Designing a minibinder against a Uma2 family endonuclease

The target is a Uma2 family endonuclease from a Gammaproteobacteria bacterium.

Target sequence: MSAQTETWPKPHRLTVDDYYRMAEAGVLSPDDRTELIEGEIIDMPPIGSVHAEVVRLLTRHLSRAVGESGVVSAQLPVRLSLRSEPQPDIALLKPKPTGYRYAHPSANDVLLLIEVSDTTLRYDLGRKARLYANHAVEEYWVVDLAANRVWRHRKPSRTRYIERTEISRGELELPGQLGAVVVRELF

Starting binder: VSELAEVFRRYMAAQREMRRIYAAANPDDDDDDDDDDDFYEFLYNGKPRDLYELYRRLLSELLYLLRQQ

Every structure and outcome here is a model's prediction, and none has been checked by experiment.

We begin with four replacements in the binder: P27→A, E41→Q, L59→T and S60→D. On the target, P27 makes a backbone hydrogen bond to R122, E41 rests on W8, L59 covers P11, H12 and L14, and S60 grazes H12. The modelled interaction gets stronger, and this becomes the parent sequence. D60 hydrogen-bonds to the target's H12 and Q41 stays on W8, while A27 and T59 make only light contact. The new bond may help, but we cannot divide the credit.

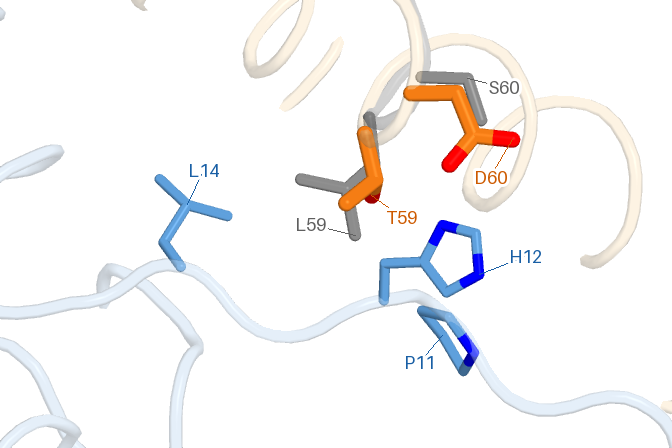
L59→T and S60→D beside target P11, H12 and L14, with old side chains gray, new ones orange and target residues blue. Dashes in these pictures mark polar contacts in a single prediction; the text counts only contacts that most of the models share.

Next come Q15→G and D34→F. Q15 hydrogen-bonds to the backbone of the target's I41, and D34 uses its own backbone to bond to target R130. Predicted affinity rises, so both join the parent sequence. F34 keeps that bond and lays its ring against the target's G126 and R127. G15 has no steady contact, but binder Y11 now reaches target L14 and I41. Added nonpolar contact at either site could explain the gain.

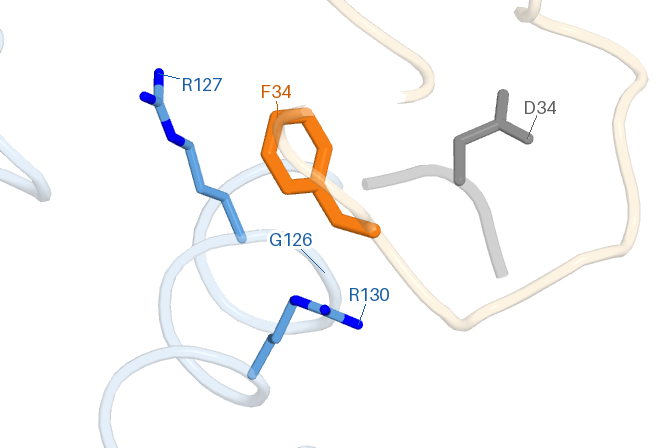
D34→F with target G126, R127 and R130.

The third step pairs D33→Y with K47→P, both in binder loops. D33 brushes the target's R160, and K47 has no lasting partner. The design scores above the parent sequence and takes its place. Y33 only skims target T159 and P47 stays clear, though binder D32 now lies against target L125. The contacts explain little; perhaps the loops settle into a more suitable shape.

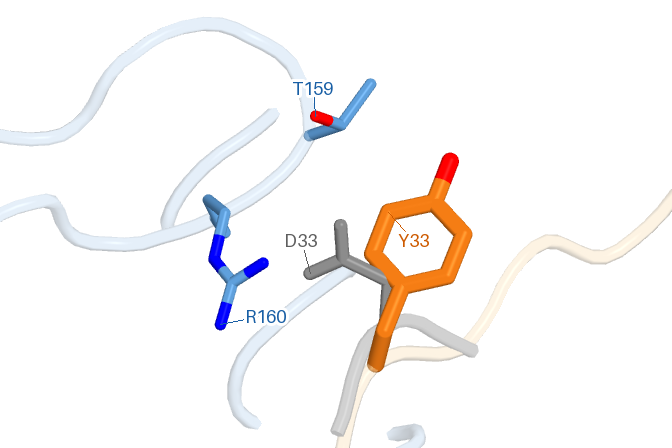
D33→Y near target T159 and R160.

Now take V1→M and D31→S, where neither original residue holds on to the target. Predicted affinity is about level, and we keep the parent sequence. M1 remains free and S31 just grazes target R122, so these positions seem to contribute little.

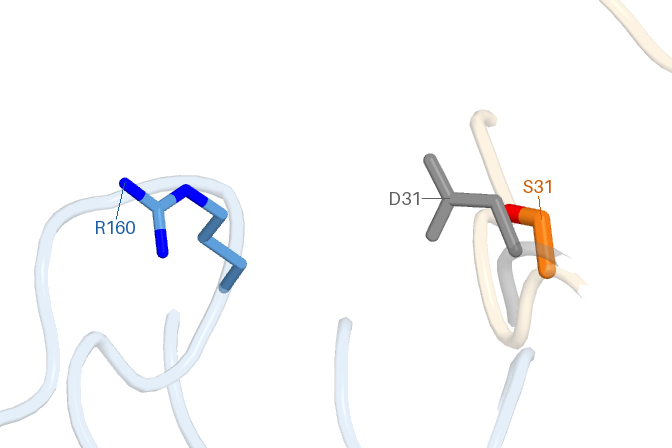
D31→S, shown with target R160.

Step five combines F8→H, Y11→W, R16→V and D29→L. On the target, F8 sits against M22, V27, L28 and I41; Y11 contacts L14 and bonds to the backbone of I41; R16 forms a salt bridge with D43; and D29 brushes R122. The modelled interaction gets much weaker, and the set is dropped. L29 gains a backbone bond to target R122, but H8 loses I41, W11 loses the hydrogen bond, and V16 cannot pair with D43. A polar ring on a greasy patch and the missing polar links are all plausible costs.

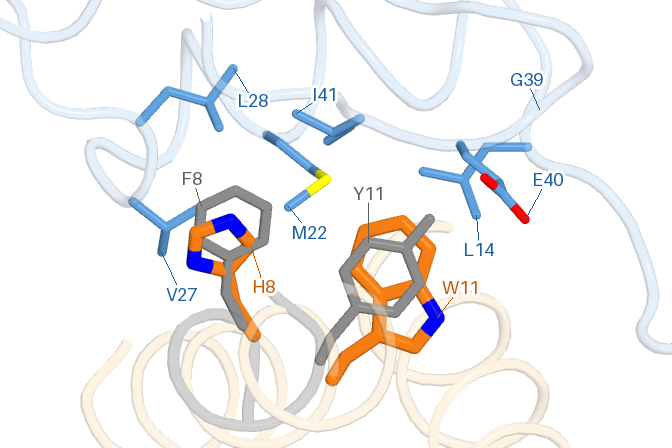
F8→H and Y11→W among target L14, M22, V27, L28, G39, E40 and I41.

Consider D32→L with F39→Y. D32 touches the target's L125 and forms a salt bridge with R164, while F39 lightly meets its E40 and R127. The design scores about even with the parent sequence, which stays. L32 gives up the bridge and lies along target R122 and L125, and Y39 remains marginal. Nonpolar contact may roughly repay the lost charge pair.

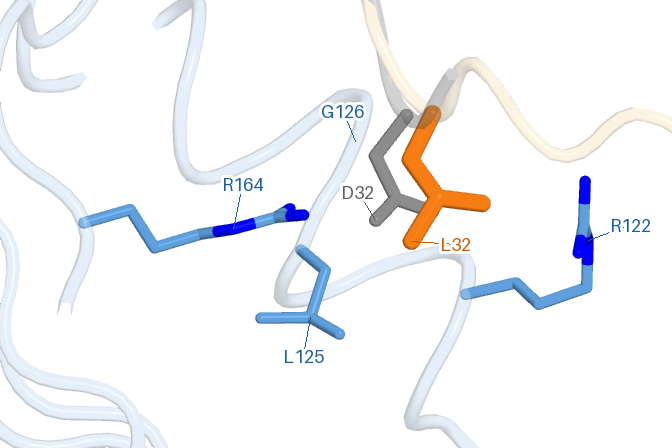
D32→L with target R122, L125, G126 and R164.

D32→L appears again, now with L43→F. D32 has the same partners, and binder L43 makes no steady target contact. Predicted affinity falls, so neither is kept. L32 behaves as before and F43 finds no partner, while binder Y52 and T59 lose nonpolar contact with target P9 and L14, respectively. Comparison with the previous step points to F43, whose bulk may disturb the binder's helices.

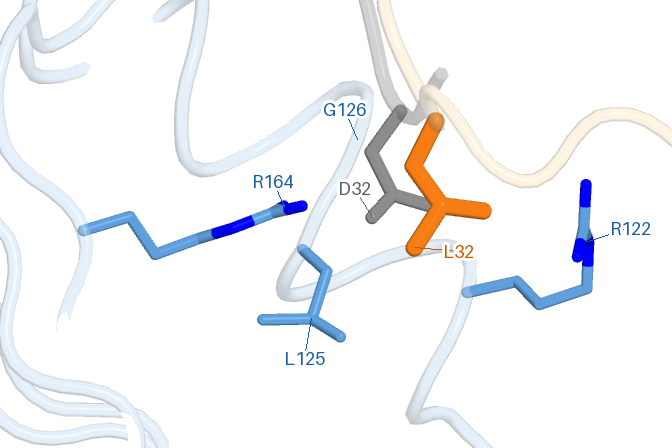
D32→L beside target R122, L125, G126 and R164.

Step eight joins D32→L, at that same site by target L125 and R164, to N45→F, where the asparagine has no regular partner. The modelled interaction is essentially unchanged, and the parent sequence stands. L32 repeats its trade, and F45 reaches the target's E6 and W8. Evidently, extra contact need not bring a predicted gain.

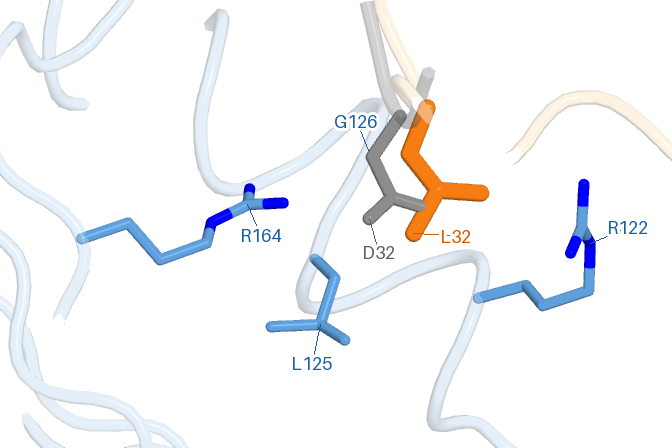
D32→L among target R122, L125, G126 and R164.

We turn to Y33→D, F34→D, Y44→W and P47→K. On the target, Y33 skims T159, F34 covers G126 and R127, and Y44 rests on W8 and P9; P47 is unengaged. This design scores below the parent sequence and is set aside. D33 and D34 form salt bridges with target R160 and R122, W44 keeps the tyrosine's partners, and K47 stays free. Three of these replacements undo earlier ones, and exposed charge pairs may be a poor substitute for the loop's aromatic rings.

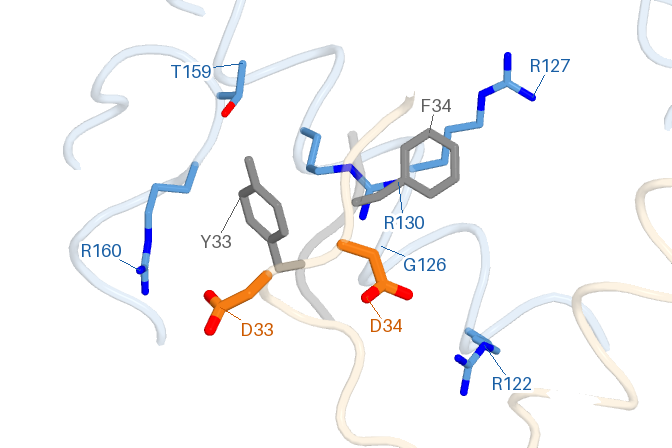
F34→D and Y33→D with target R122, G126, R127, R130, T159 and R160.

Next are N45→F and Y52→F. N45 has no steady partner, whereas Y52 lies on target P9 and P11 and hydrogen-bonds to the backbone of P9. Predicted affinity hardly moves, and neither is adopted. F45 meets the target's W8, and F52 retains only P11. The hydroxyl looks dispensable, unless F45 is making up for it.

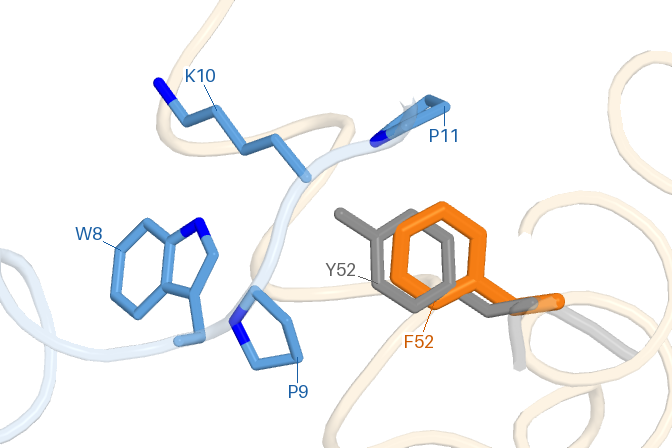
Y52→F beside target W8, P9, K10 and P11.

Step eleven alters the first helix with L4→V, F8→W, G15→D and R16→K. On the target, L4 touches V27, F8 occupies the patch around M22, G15 is close to E40, and R16 pairs with D43. Predicted affinity falls sharply, and all four are discarded. V4, W8 and K16 keep their predecessors' partners, but D15 puts a negative charge beside target E40, and binder Y11 and M12 lose target I41. Repulsion, perhaps with crowding by the tryptophan, could be prying the helix away.

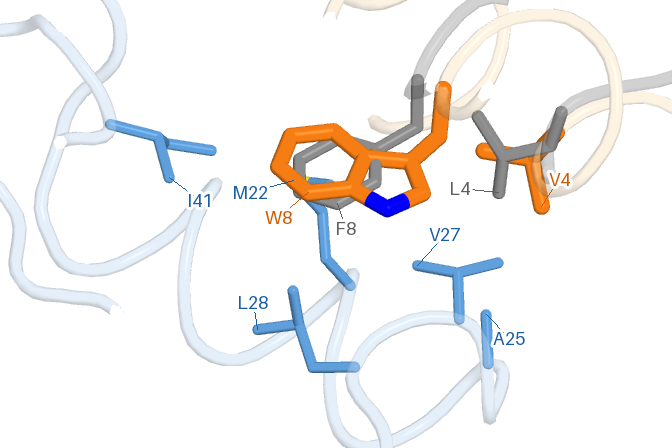
F8→W and L4→V with target M22, A25, V27, L28 and I41.

Then come D29→Y, F34→Y, Y44→Q and T59→Q. Their present target partners are R122, faintly, for D29; G126, R127 and R130 for F34; W8 and P9 for Y44; and H12 and L14 for T59. The modelled interaction gets weaker, so the parent sequence remains. The binder shifts: Y29 meets target R122 and Q59 bonds to the backbone of R13, but Y34 touches only R130 and Q44 scarcely reaches W8. Losing the original ring contacts may outweigh the additions.

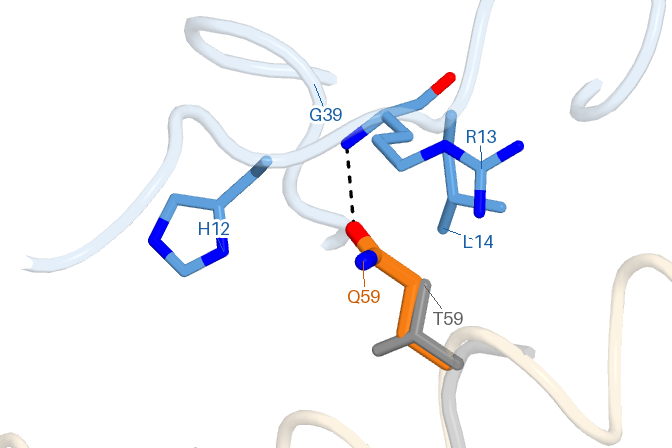
T59→Q beside target H12, R13, L14 and G39.

Now we try Y33→F and Y44→K, replacing one tyrosine that skims target T159 and another that lies on its W8 and P9. The result scores below the parent sequence and is not retained. Neither new residue holds a contact, and binder D32 loses target L125 and R164. A flexible lysine probably covers tryptophan and proline less well than a ring does, though the missing hydroxyl at 33 may matter too.

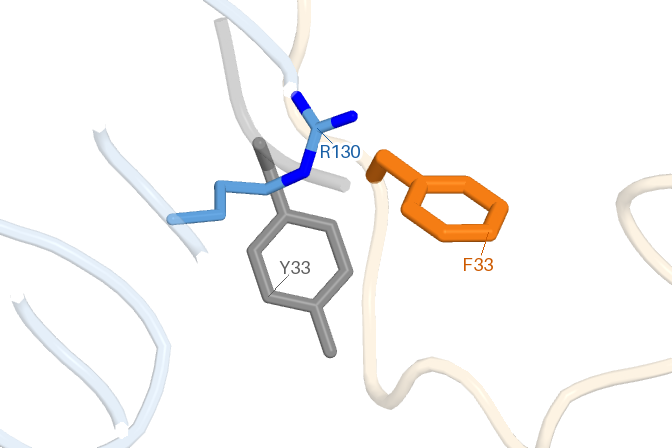
Y33→F with target R130, the old binder laid onto the new pose.

Step fourteen makes Y33→L and Y40→F. Y33 has its light touch on target T159, and binder Y40 rests on target P11 while hydrogen-bonding to E40. Predicted affinity falls, and we leave both behind. L33 grazes target R160, and F40 keeps P11 but has no hydroxyl for the bond. That loss is a likely cost, although binder D32 also slips off target L125.

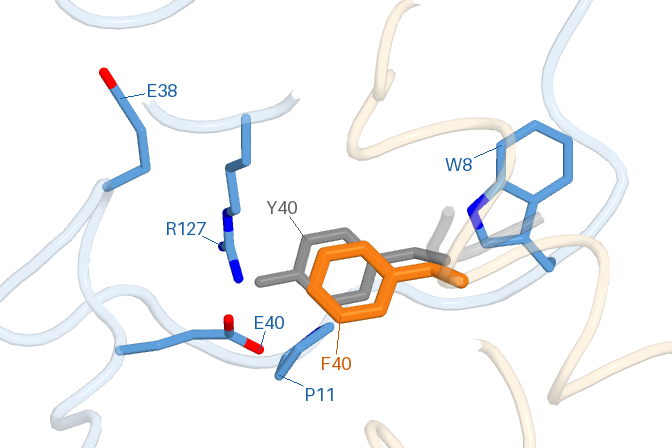
Y40→F among target W8, P11, E38, E40 and R127.

The next set is A5→M, R19→I, L63→K and L66→K. On the target, A5 brushes V27, R19 bridges to E40 and D43, L63 contacts H12, L14 and D18, and L66 contacts D18, R21 and M22. The design scores far below the parent sequence and is rejected. The model cannot place it reliably, so we have no new contacts to read. Removing the arginine's salt bridges and putting charges on a largely nonpolar face could both be responsible.

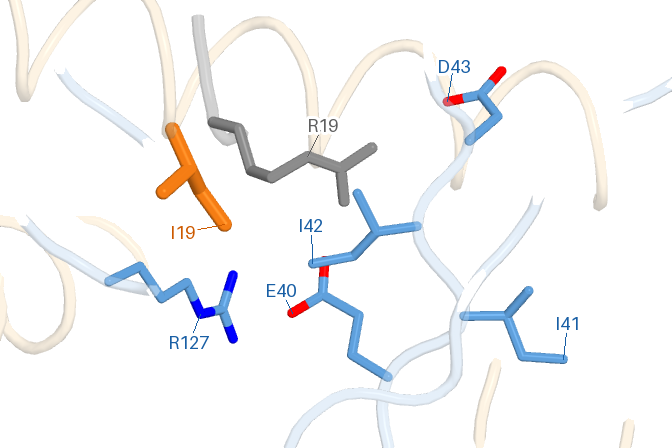
R19→I with target E40, I41, I42, D43 and R127, the variant laid onto the earlier design's pose.

Take Y33→D with T59→A. Y33 sits lightly by target T159, and T59 lies against its H12 and L14. The modelled interaction gets weaker, and the parent sequence is kept. D33 finds no steady partner, A59 just reaches target H12, and binder R19 loses both salt bridges. Alanine may be too small here, but the change at 33 clouds that reading.

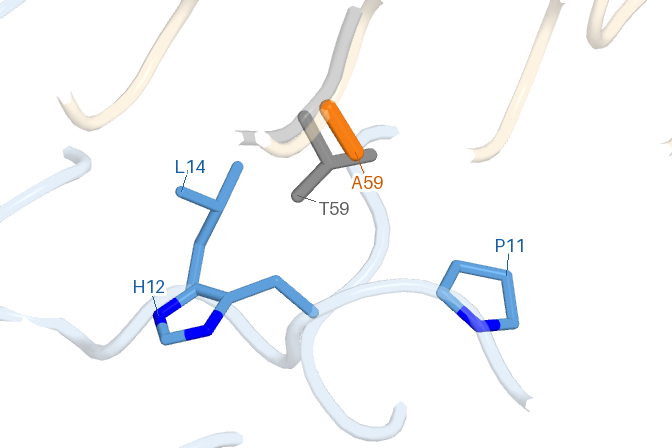
T59→A beside target P11, H12 and L14.

In the second helix we have D37→S and F39→L. D37 touches the target's W8 and pairs with its K10, while F39 grazes its E40 and R127. Down goes the predicted affinity, so neither carries forward. S37 is left with faint contacts and L39 with none that last. Serine cannot complement the lysine's charge, which probably accounts for part of the drop.

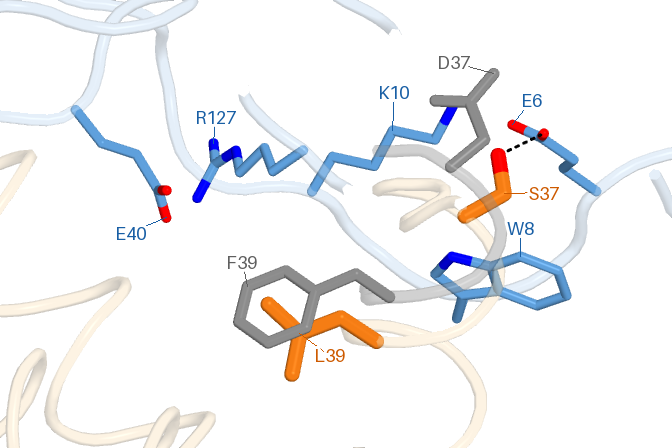
D37→S and F39→L with target E6, W8, K10, E40 and R127.

Step eighteen brings F34→Q and L63→M. F34 lies over target G126 and R127, and L63 against its H12, L14 and D18. This scores below the parent sequence, and both are dropped. M63 keeps the leucine's partners, while Q34 retains only the backbone bond to target R130, and neighboring binder D32 and D35 lose their salt bridges. The missing ring is the likelier cause.

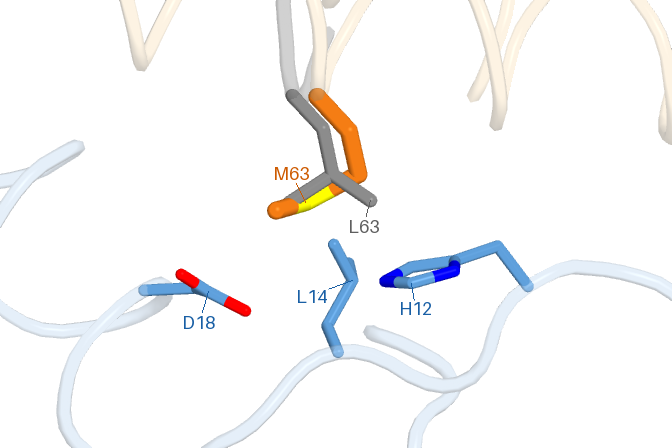
L63→M beside target H12, L14 and D18.

The best design is therefore the one from step three, carrying Q15→G, P27→A, D33→Y, D34→F, E41→Q, K47→P, L59→T and S60→D. It scores far above the starting binder, with a confidently predicted interface.

Final binder: VSELAEVFRRYMAAGREMRRIYAAANADDDDDYFDDDDFYQFLYNGPPRDLYELYRRLTDELLYLLRQQ

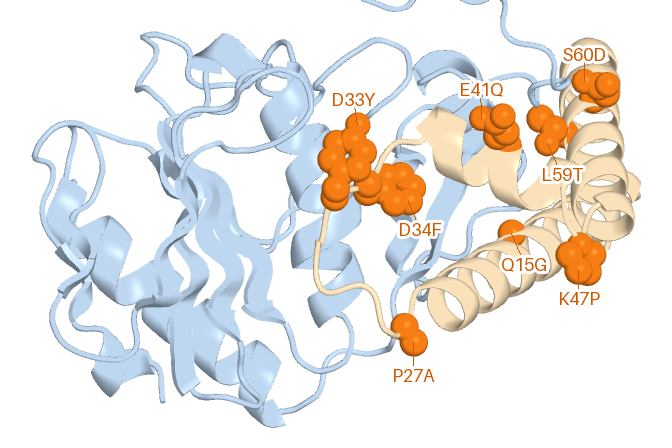
The final complex, with the target pale blue, the binder pale orange and side chains that differ from the start as orange spheres.

So what does this target want? The predictions favor nonpolar side chains at binder positions 4, 8, 12, 62, 63 and 66, over the surface formed by target L14, M22, V27, L28 and I41, with Y11 bonding to the backbone of I41. They favor positive charge at 16 and 19, facing target E40 and D43, and an acid at 37, facing K10. The target's W8, P9 and P11 suit rings at binder 40, 44 and 52, preferably with a hydroxyl at 40. In the binder's long loop, the preferred pair is tyrosine at 33 and phenylalanine at 34, the latter against target G126 and R127, while threonine serves at 59.

The predictions argue against an acid at binder position 15, lysines at 63 and 66, histidine or tryptophan at 8, extra bulk at 43, and giving up the ring at 34 or 44. Because the replacements always come in groups, each of these preferences remains an inference.